# Reading a minibinder's interface with a DUF664 protein

The binder covers a mostly helical surface of a DUF664 domain-containing protein from Bacillaceae, where acidic side chains lie among aromatic and small nonpolar ones, next to a loop at the end of the chain. Every structure and binding effect described here is computed, not measured.

Target sequence: MNMYCQSAFHQLEVVIASLSEIIGQLTEEDMQLRPTRGKYSIGELLAHIATIPAADGYITEGASKEKMERFYETVNMKSKDEILDHLFHNFAQLKAQFEYYTEEELQEETTSWWDVRYTRYEWLVQIVAHMYHHRGQLQAMLVHSYNKDLEVLLFE

Starting binder, 67 residues: SRRSPRLIQRMTKRFTEYVIRVYGKAAVAGMSDDELLRKAKTEHGLDLSDDPEGAAELVRAVREAVQ

The predicted pose of the binder on its target:
Amino acid sequence: MNMYCQSAFHQLEVVIASLSEIIGQLTEEDMQLRPTRGKYSIGELLAHIATIPAADGYITEGASKEKMERFYETVNMKSKDEILDHLFHNFAQLKAQFEYYTEEELQEETTSWWDVRYTRYEWLVQIVAHMYHHRGQLQAMLVHSYNKDLEVLLFE
Amino acid sequence: SRRSPRLIQRMTKRFTEYVIRVYGKAAVAGMSDDELLRKAKTEHGLDLSDDPEGAAELVRAVREAVQ
Repeated sequence: MNMYCQSAFHQLEVVIASLSEIIGQLTEEDMQLRPTRGKYSIGELLAHIATIPAADGYITEGASKEKMERFYETVNMKSKDEILDHLFHNFAQLKAQFEYYTEEELQEETTSWWDVRYTRYEWLVQIVAHMYHHRGQLQAMLVHSYNKDLEVLLFE
Repeated sequence: SRRSPRLIQRMTKRFTEYVIRVYGKAAVAGMSDDELLRKAKTEHGLDLSDDPEGAAELVRAVREAVQ
């Protein structure tokens, strides 16, 4: 894996480690908390986050809308342990996927089903951004809606 | 590696909890160092192949937890 991909995966390790600590400090009851009607509960957001490394791994390969719909139909995470297991498993699979790309493959563009065209490397950069975006969303929900200022280091 | 010892420790804690919960203490106590390190990489994304100090720390943490 080249040094640029290594740096991106280092930042994914940072966000995933902090998310796992947040999850570890939440109760199963906390998963049901919903600050805004019609928007994610805490548990729904966490399940979405745990899915990202798998879903965005498929997008990096140019997955069709139909493939993504079938993938999302298989997603079923209810408990903290299920969310943690998927988060780390999906992360391991994404890392393995990027270990197999050649330099030429990393520079090839793939097009998402909504017509965004990035190199595979830029898709990895977006996956980092996507994970940090939702960690920020989660933290804001916990702190501002529920006064849950958890003792978690968000960076190294 | 550029990873801080704290980051490795946080990921090691989660792997230790995972591997004991999924396989059970008895099975984990019987795993070799290499099997633990392979599971950390392939099942949890914690690759310590170029970090012998981090690898030793992971094995030590797992061994301590199954005592």

Each mutant alters the running best, initially this starting binder, and is compared with it. Mutated residues always belong to the binder.

## Glutamate in place of Arg6 and Gly45

Problem: Arg6, in the first helix, rests against target Leu153. Gly45, in a loop, hydrogen-bonds through its backbone to target Lys95. Is binding gained or reduced with glutamate at both positions?

Solution: Greatly reduced, by prediction. No reliable pose emerges. Added negative charge may suit this acidic surface poorly, but the pair cannot show which mutation matters.

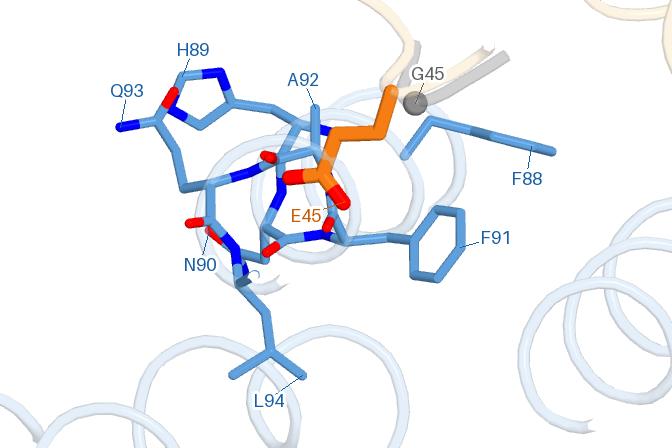
Glutamate in place of Gly45, overlaid on the earlier pose near target Phe91 and Ala92, with the old residue gray, the new orange and the target blue. In every panel, a dashed line is a polar contact in that particular model; the text counts only contacts that most of the models share.

## Glutamate in place of Gly45

Problem: Tell me whether glutamate in place of Gly45 alone, at the backbone contact with target Lys95, affects binding.

Solution: It seems to: predicted binding weakens sharply. Again the pose is uncertain, so this mutation suffices for a large loss. Glycine may provide a backbone shape or close approach that a side chain disrupts.

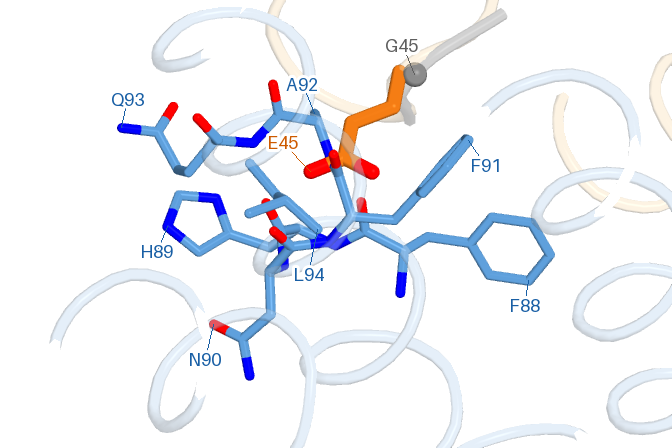
Glutamate in place of Gly45, overlaid on the earlier pose beside target Phe91, Ala92 and Gln93.

## Lysine in place of Glu43

Problem: Glu43, in the third helix, only grazes target Phe88, His89 and Ala92. How does lysine here alter recognition?

Solution: Predicted recognition worsens greatly. The binder adopts a different pose, with Lys43 brushing target Glu21, Gly24 and Gln25. Charge reversal may favor another placement, though such faint contacts explain little.

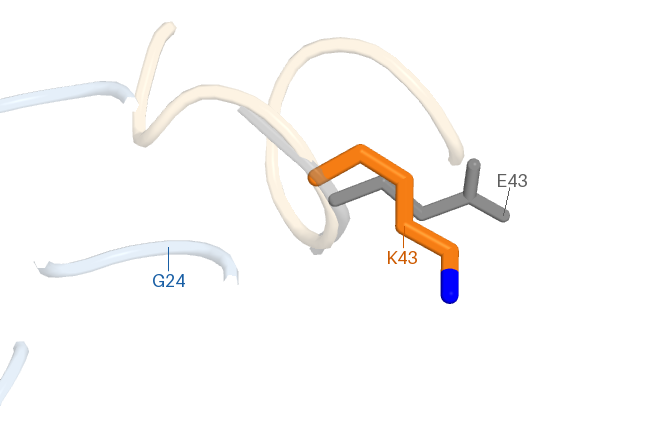
Lysine in place of Glu43 near target Gly24, with the old binder overlaid on the new pose.

## Alanine in place of Met11

Problem: Met11, in the first helix, packs against target Glu13. Does alanine here render the binder less effective?

Solution: Yes, far less effective in the model. Ala11 makes no lasting contact, and binder Arg3 leaves target His10, although binder Ser1 gains a hydrogen bond there. A methyl group is probably too short to fill the space.

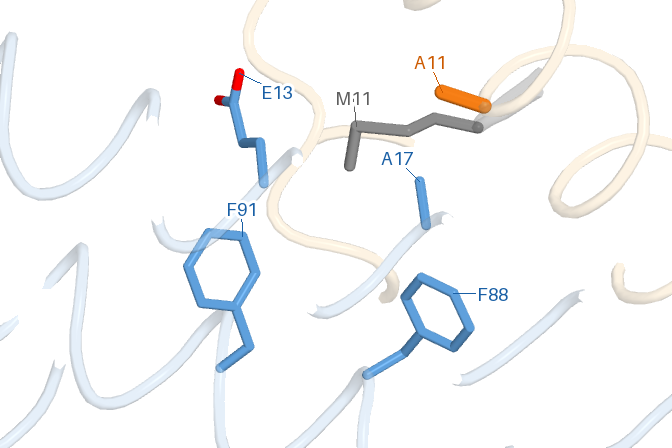
Alanine in place of Met11, with target Glu13, Ala17, Phe88 and Phe91.

## Aspartate in place of Glu43

Problem: Glu43 sits at the fringe of target Phe88, His89 and Ala92. Does aspartate here represent an improvement?

Solution: No; predicted binding is about the same, and Glu43 stays. Aspartate skims the same residues, suggesting that length matters little while the negative charge remains.

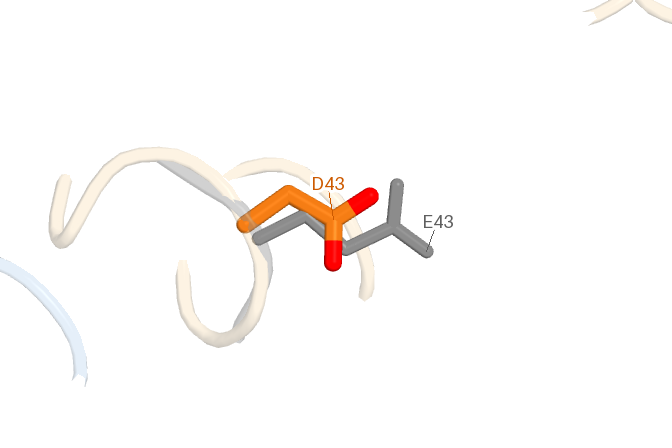
Aspartate in place of Glu43, with no target residue near enough to be drawn.

## Proline in place of Arg2, leucine in place of Met11

Problem: Arg2, in the opening loop, hydrogen-bonds to target Ser7, while Met11 lies against target Glu13. Say what proline at 2 and leucine at 11 do to the interaction.

Solution: They are predicted to tighten it, and this mutant becomes the running best. Pro2 lightly touches target His10, and Leu11 packs on target Glu13 and Ala17. Binder Arg10 gains packing on target Leu153 and a hydrogen bond to the backbone of target Phe155. Leucine may seat the helix better and proline may steady the loop, but neither earns separate credit.

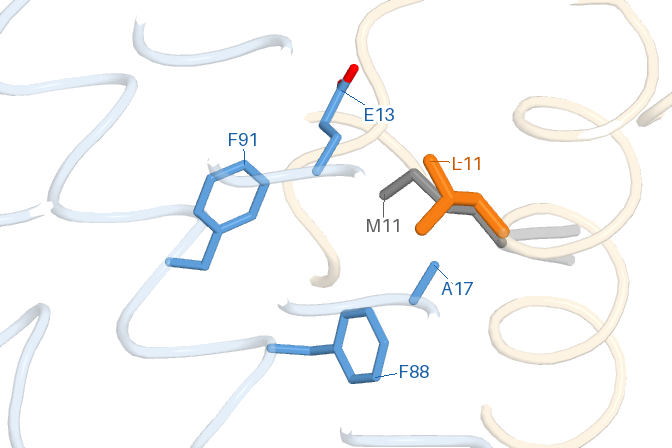
Leucine in place of Met11, with target Glu13, Ala17, Phe88 and Phe91.

## Threonine in place of Arg21

Problem: Arg21, in the first helix, forms salt bridges with target Asp81 and Asp85. Is binding gained or reduced with threonine here?

Solution: Reduced, the prediction says. Thr21 has no steady contact, and binder Tyr18 loses target Asp85, though binder Arg14 picks up target Leu84. Threonine presumably lacks the reach and charge these aspartates favor.

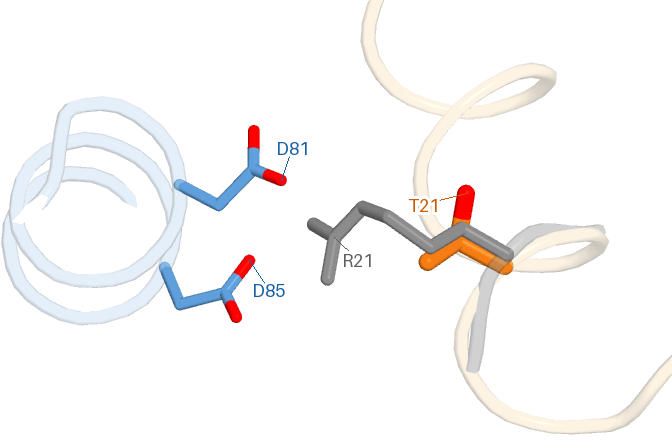
Threonine in place of Arg21, with target Asp81 and Asp85.

## Threonine in place of Ser4, lysine in place of Gly45

Problem: Ser4, in the opening loop, hydrogen-bonds to target Glu156, and Gly45 to target Lys95. Tell me whether threonine at 4 and lysine at 45 affect binding.

Solution: They seem to: modelled binding weakens severely. The binder finds no dependable pose. This fits a need for glycine at 45, though threonine may contribute.

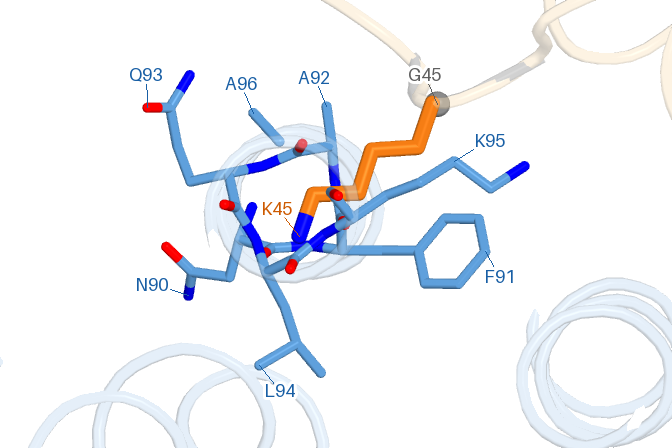
Lysine in place of Gly45, overlaid on the earlier pose near target Phe91, Ala92 and Lys95.

## Tyrosine in place of Arg10, phenylalanine in place of Glu43

Problem: Arg10, in the first helix, packs on target Ala17, forms a salt bridge with target Glu21, and hydrogen-bonds to the backbone of target Leu153 and Phe155. Glu43 grazes target Phe88, His89 and Ala92. How do tyrosine at 10 and phenylalanine at 43 alter recognition?

Solution: Computed recognition worsens greatly. No convincing pose remains. Tyrosine cannot reproduce arginine's charged network, a plausible cause, but position 43 also loses its charge.

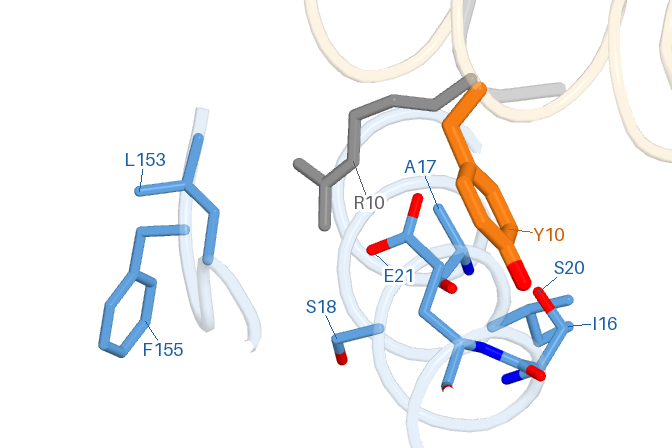
Tyrosine in place of Arg10, overlaid on the earlier pose among target Ala17, Glu21, Leu153 and Phe155.

## Glycine in place of Arg3, tyrosine in place of Leu7

Problem: Arg3, in the opening loop, packs on target His10 and forms a salt bridge with target Glu13. Leu7, in the first helix, nestles against target Glu13, Val14 and Glu156. Do glycine at 3 and tyrosine at 7 render the binder less effective?

Solution: Yes, much less, by prediction. Gly3 loses steady contact. Tyr7 keeps leucine's partners and hydrogen-bonds to target His10, and binder Leu11 reaches target Phe88. However, binder Ser4 releases target Glu156, and binder Arg10 stops packing on target Leu153. The missing salt bridge, the bulky ring or both could be responsible.

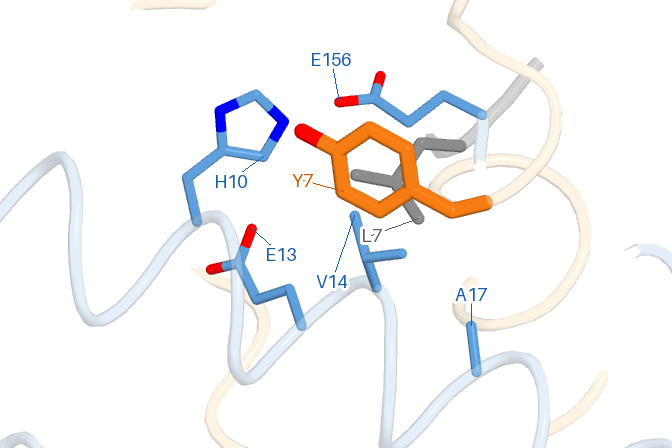
Tyrosine in place of Leu7, with target His10, Glu13, Val14 and Glu156.

## Isoleucine in place of Leu11

Problem: Leu11 packs on target Glu13 and Ala17. Does its isomer isoleucine represent an improvement?

Solution: No, a large predicted regression. Ile11 merely brushes target Ala17. Binder Ser4 gains packing on target Glu156, but binder Arg3, Leu7 and Arg10 lose target His10, Glu13 and Phe155, respectively. Branching nearer the backbone probably unsettles the helix's fit.

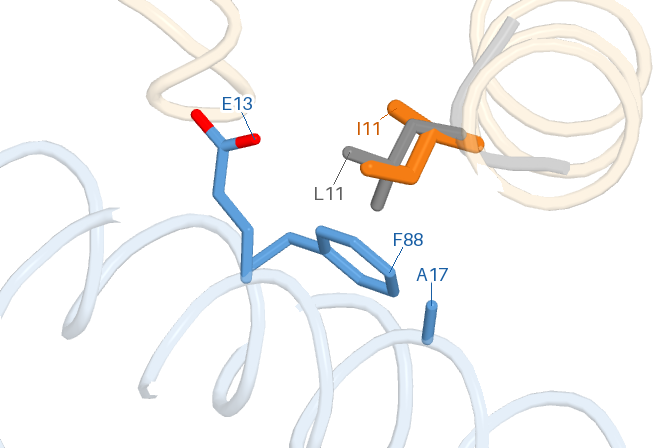
Isoleucine in place of Leu11, with target Glu13, Ala17 and Phe88.

## Glutamine in place of Leu7

Problem: Leu7 lies against target Glu13, Val14 and Glu156. Say what glutamine here does to the interaction.

Solution: It loosens the modelled interaction considerably. Gln7 hydrogen-bonds to the backbone of target Glu13 and still meets target Glu156, but gives up target Val14. Binder Arg3 and Arg10 lose target His10 and Phe155, respectively. A new hydrogen bond apparently cannot replace compact nonpolar packing.

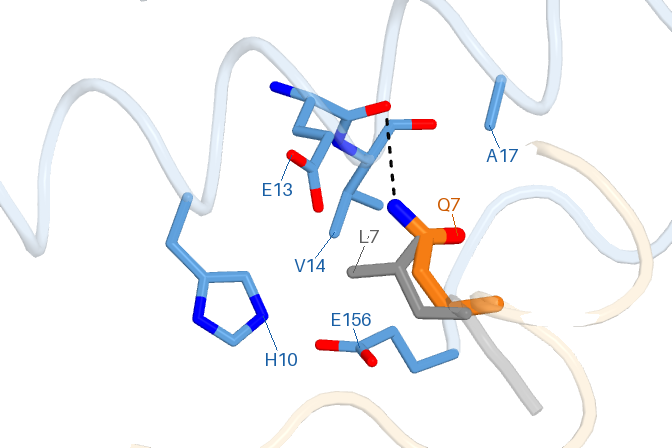
Glutamine in place of Leu7, with target Glu13, Val14 and Glu156.

## Lysine in place of Leu11

Problem: Leu11 rests on target Glu13 and Ala17. Is binding gained or reduced with lysine here?

Solution: Sharply reduced, as computed. No trustworthy pose appears. Despite the nearby glutamate, this space likely needs a well-fitting nonpolar group, and burying a charge is costly.

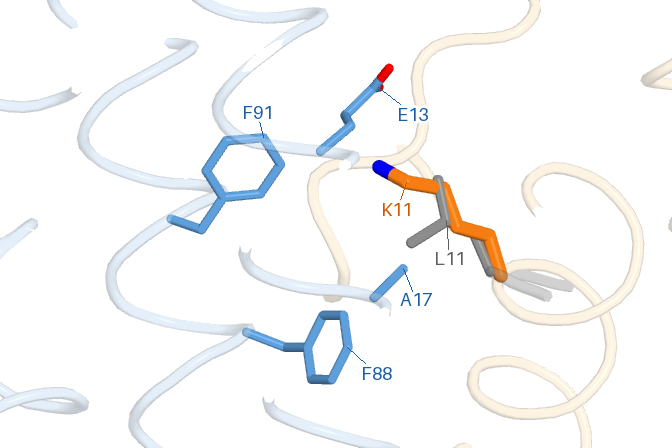
Lysine in place of Leu11, overlaid on the earlier pose near target Glu13, Ala17, Phe88 and Phe91.

## Leucine in place of Arg14

Problem: Arg14, in the first helix, packs on target Ser20 and Phe88. Tell me whether leucine here affects binding.

Solution: It seems to: predicted binding improves, making this mutant the running best. Leu14 keeps both partners and adds target Ala17, which binder Leu11 relinquishes. Arginine has no salt bridge here, so a nonpolar side chain probably suits this uncharged patch better.

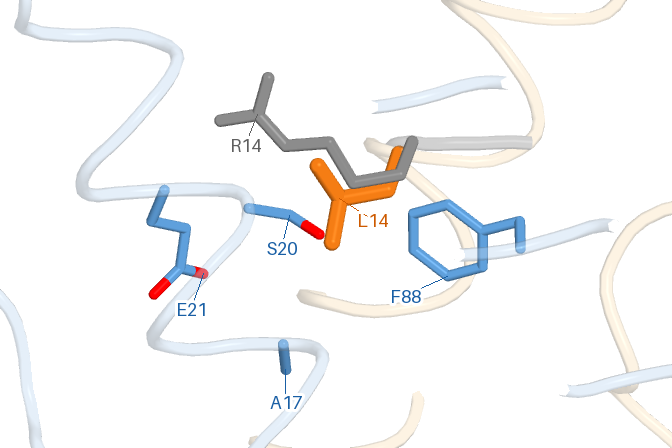
Leucine in place of Arg14, with target Ala17, Ser20, Glu21 and Phe88.

## Arginine in place of Tyr18, valine in place of Gly45

Problem: Tyr18, in the first helix, packs on target Asp85, and Gly45's backbone bonds to target Lys95. How do arginine at 18 and valine at 45 alter recognition?

Solution: Predicted recognition worsens greatly. Arg18 forms a salt bridge with target Asp85 and meets target Phe88, while Val45 packs on target Phe91, Ala92 and Lys95. Yet binder Arg3, Leu7 and Leu11 all stop packing on target Glu13. Bulk at 45 may lever the binder away, although arginine's share is unknown.

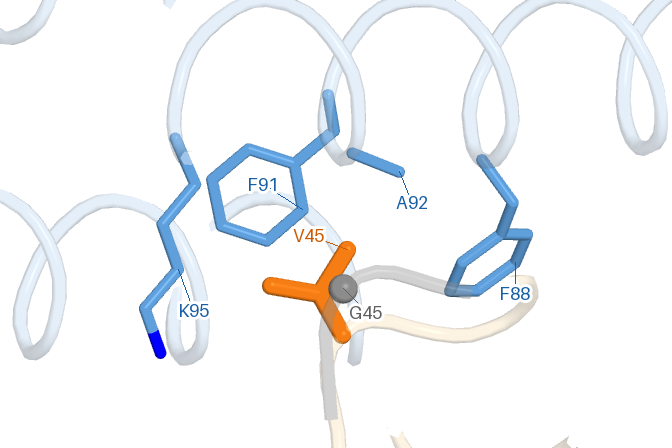
Valine in place of Gly45, with target Phe88, Phe91, Ala92 and Lys95.

## Methionine in place of Leu14

Problem: Leu14 covers target Ala17, Ser20 and Phe88. Does methionine here render the binder less effective?

Solution: No; it is predicted to be about equally effective, and Leu14 stays. Met14 retains target Ser20 and Phe88, binder Arg10 and Leu11 take up target Ala17, and binder Arg3 loses its packing on target Glu13. Either nonpolar side chain appears to serve.

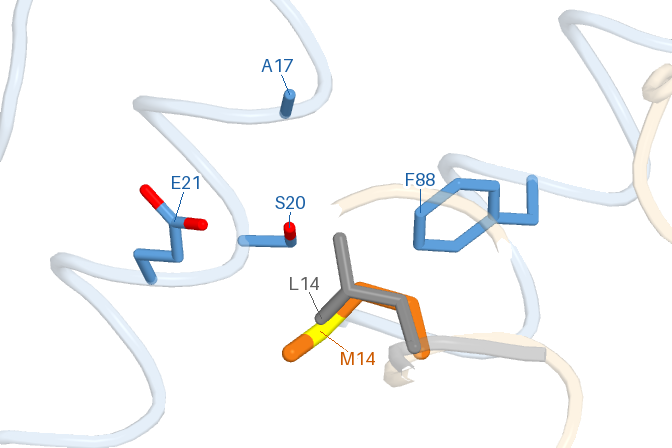
Methionine in place of Leu14, with target Ala17, Ser20, Glu21 and Phe88.

## What this target wants from a binder

The overall best carries proline in place of Arg2 and leucine in place of Met11 and Arg14. It is predicted to bind far better than the start, with a confidently modelled interface.

Final sequence: SPRSPRLIQRLTKLFTEYVIRVYGKAAVAGMSDDELLRKAKTEHGLDLSDDPEGAAELVRAVREAVQ

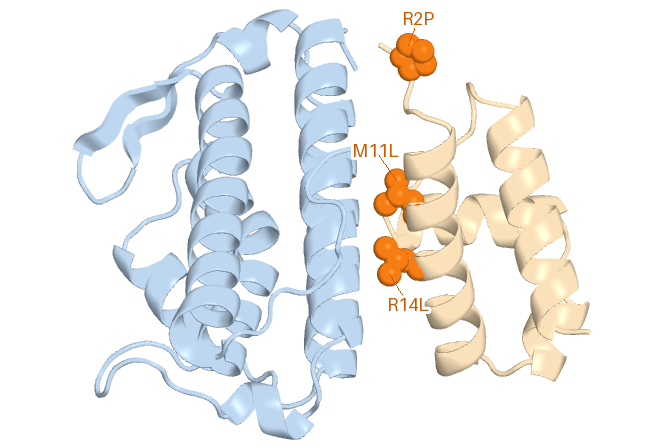
The whole final complex, with the target pale blue, the binder pale orange and the changed side chains as orange spheres.

The predictions favor a nonpolar stripe along the binder's first helix: leucine at 7 against target Val14, leucine at 11 against target Glu13, and leucine or methionine at 14 against target Phe88. Around it, they favor arginines facing acids: binder Arg21 with target Asp81 and Asp85, Arg10 with target Glu21, and Arg3 with target Glu13. Only Arg21 is tested alone. Binder Ser4 and Tyr18 also contact the target, but their individual worth, like that of Pro2, remains unresolved.

Elsewhere on the binder, the predictions favor glycine at 45 and an acid at 43. They disfavor glutamine at 7, a tiny, charged or beta-branched residue at 11, and lysine at 43. Above all, they discourage gaining a local contact at the cost of the first helix's fit.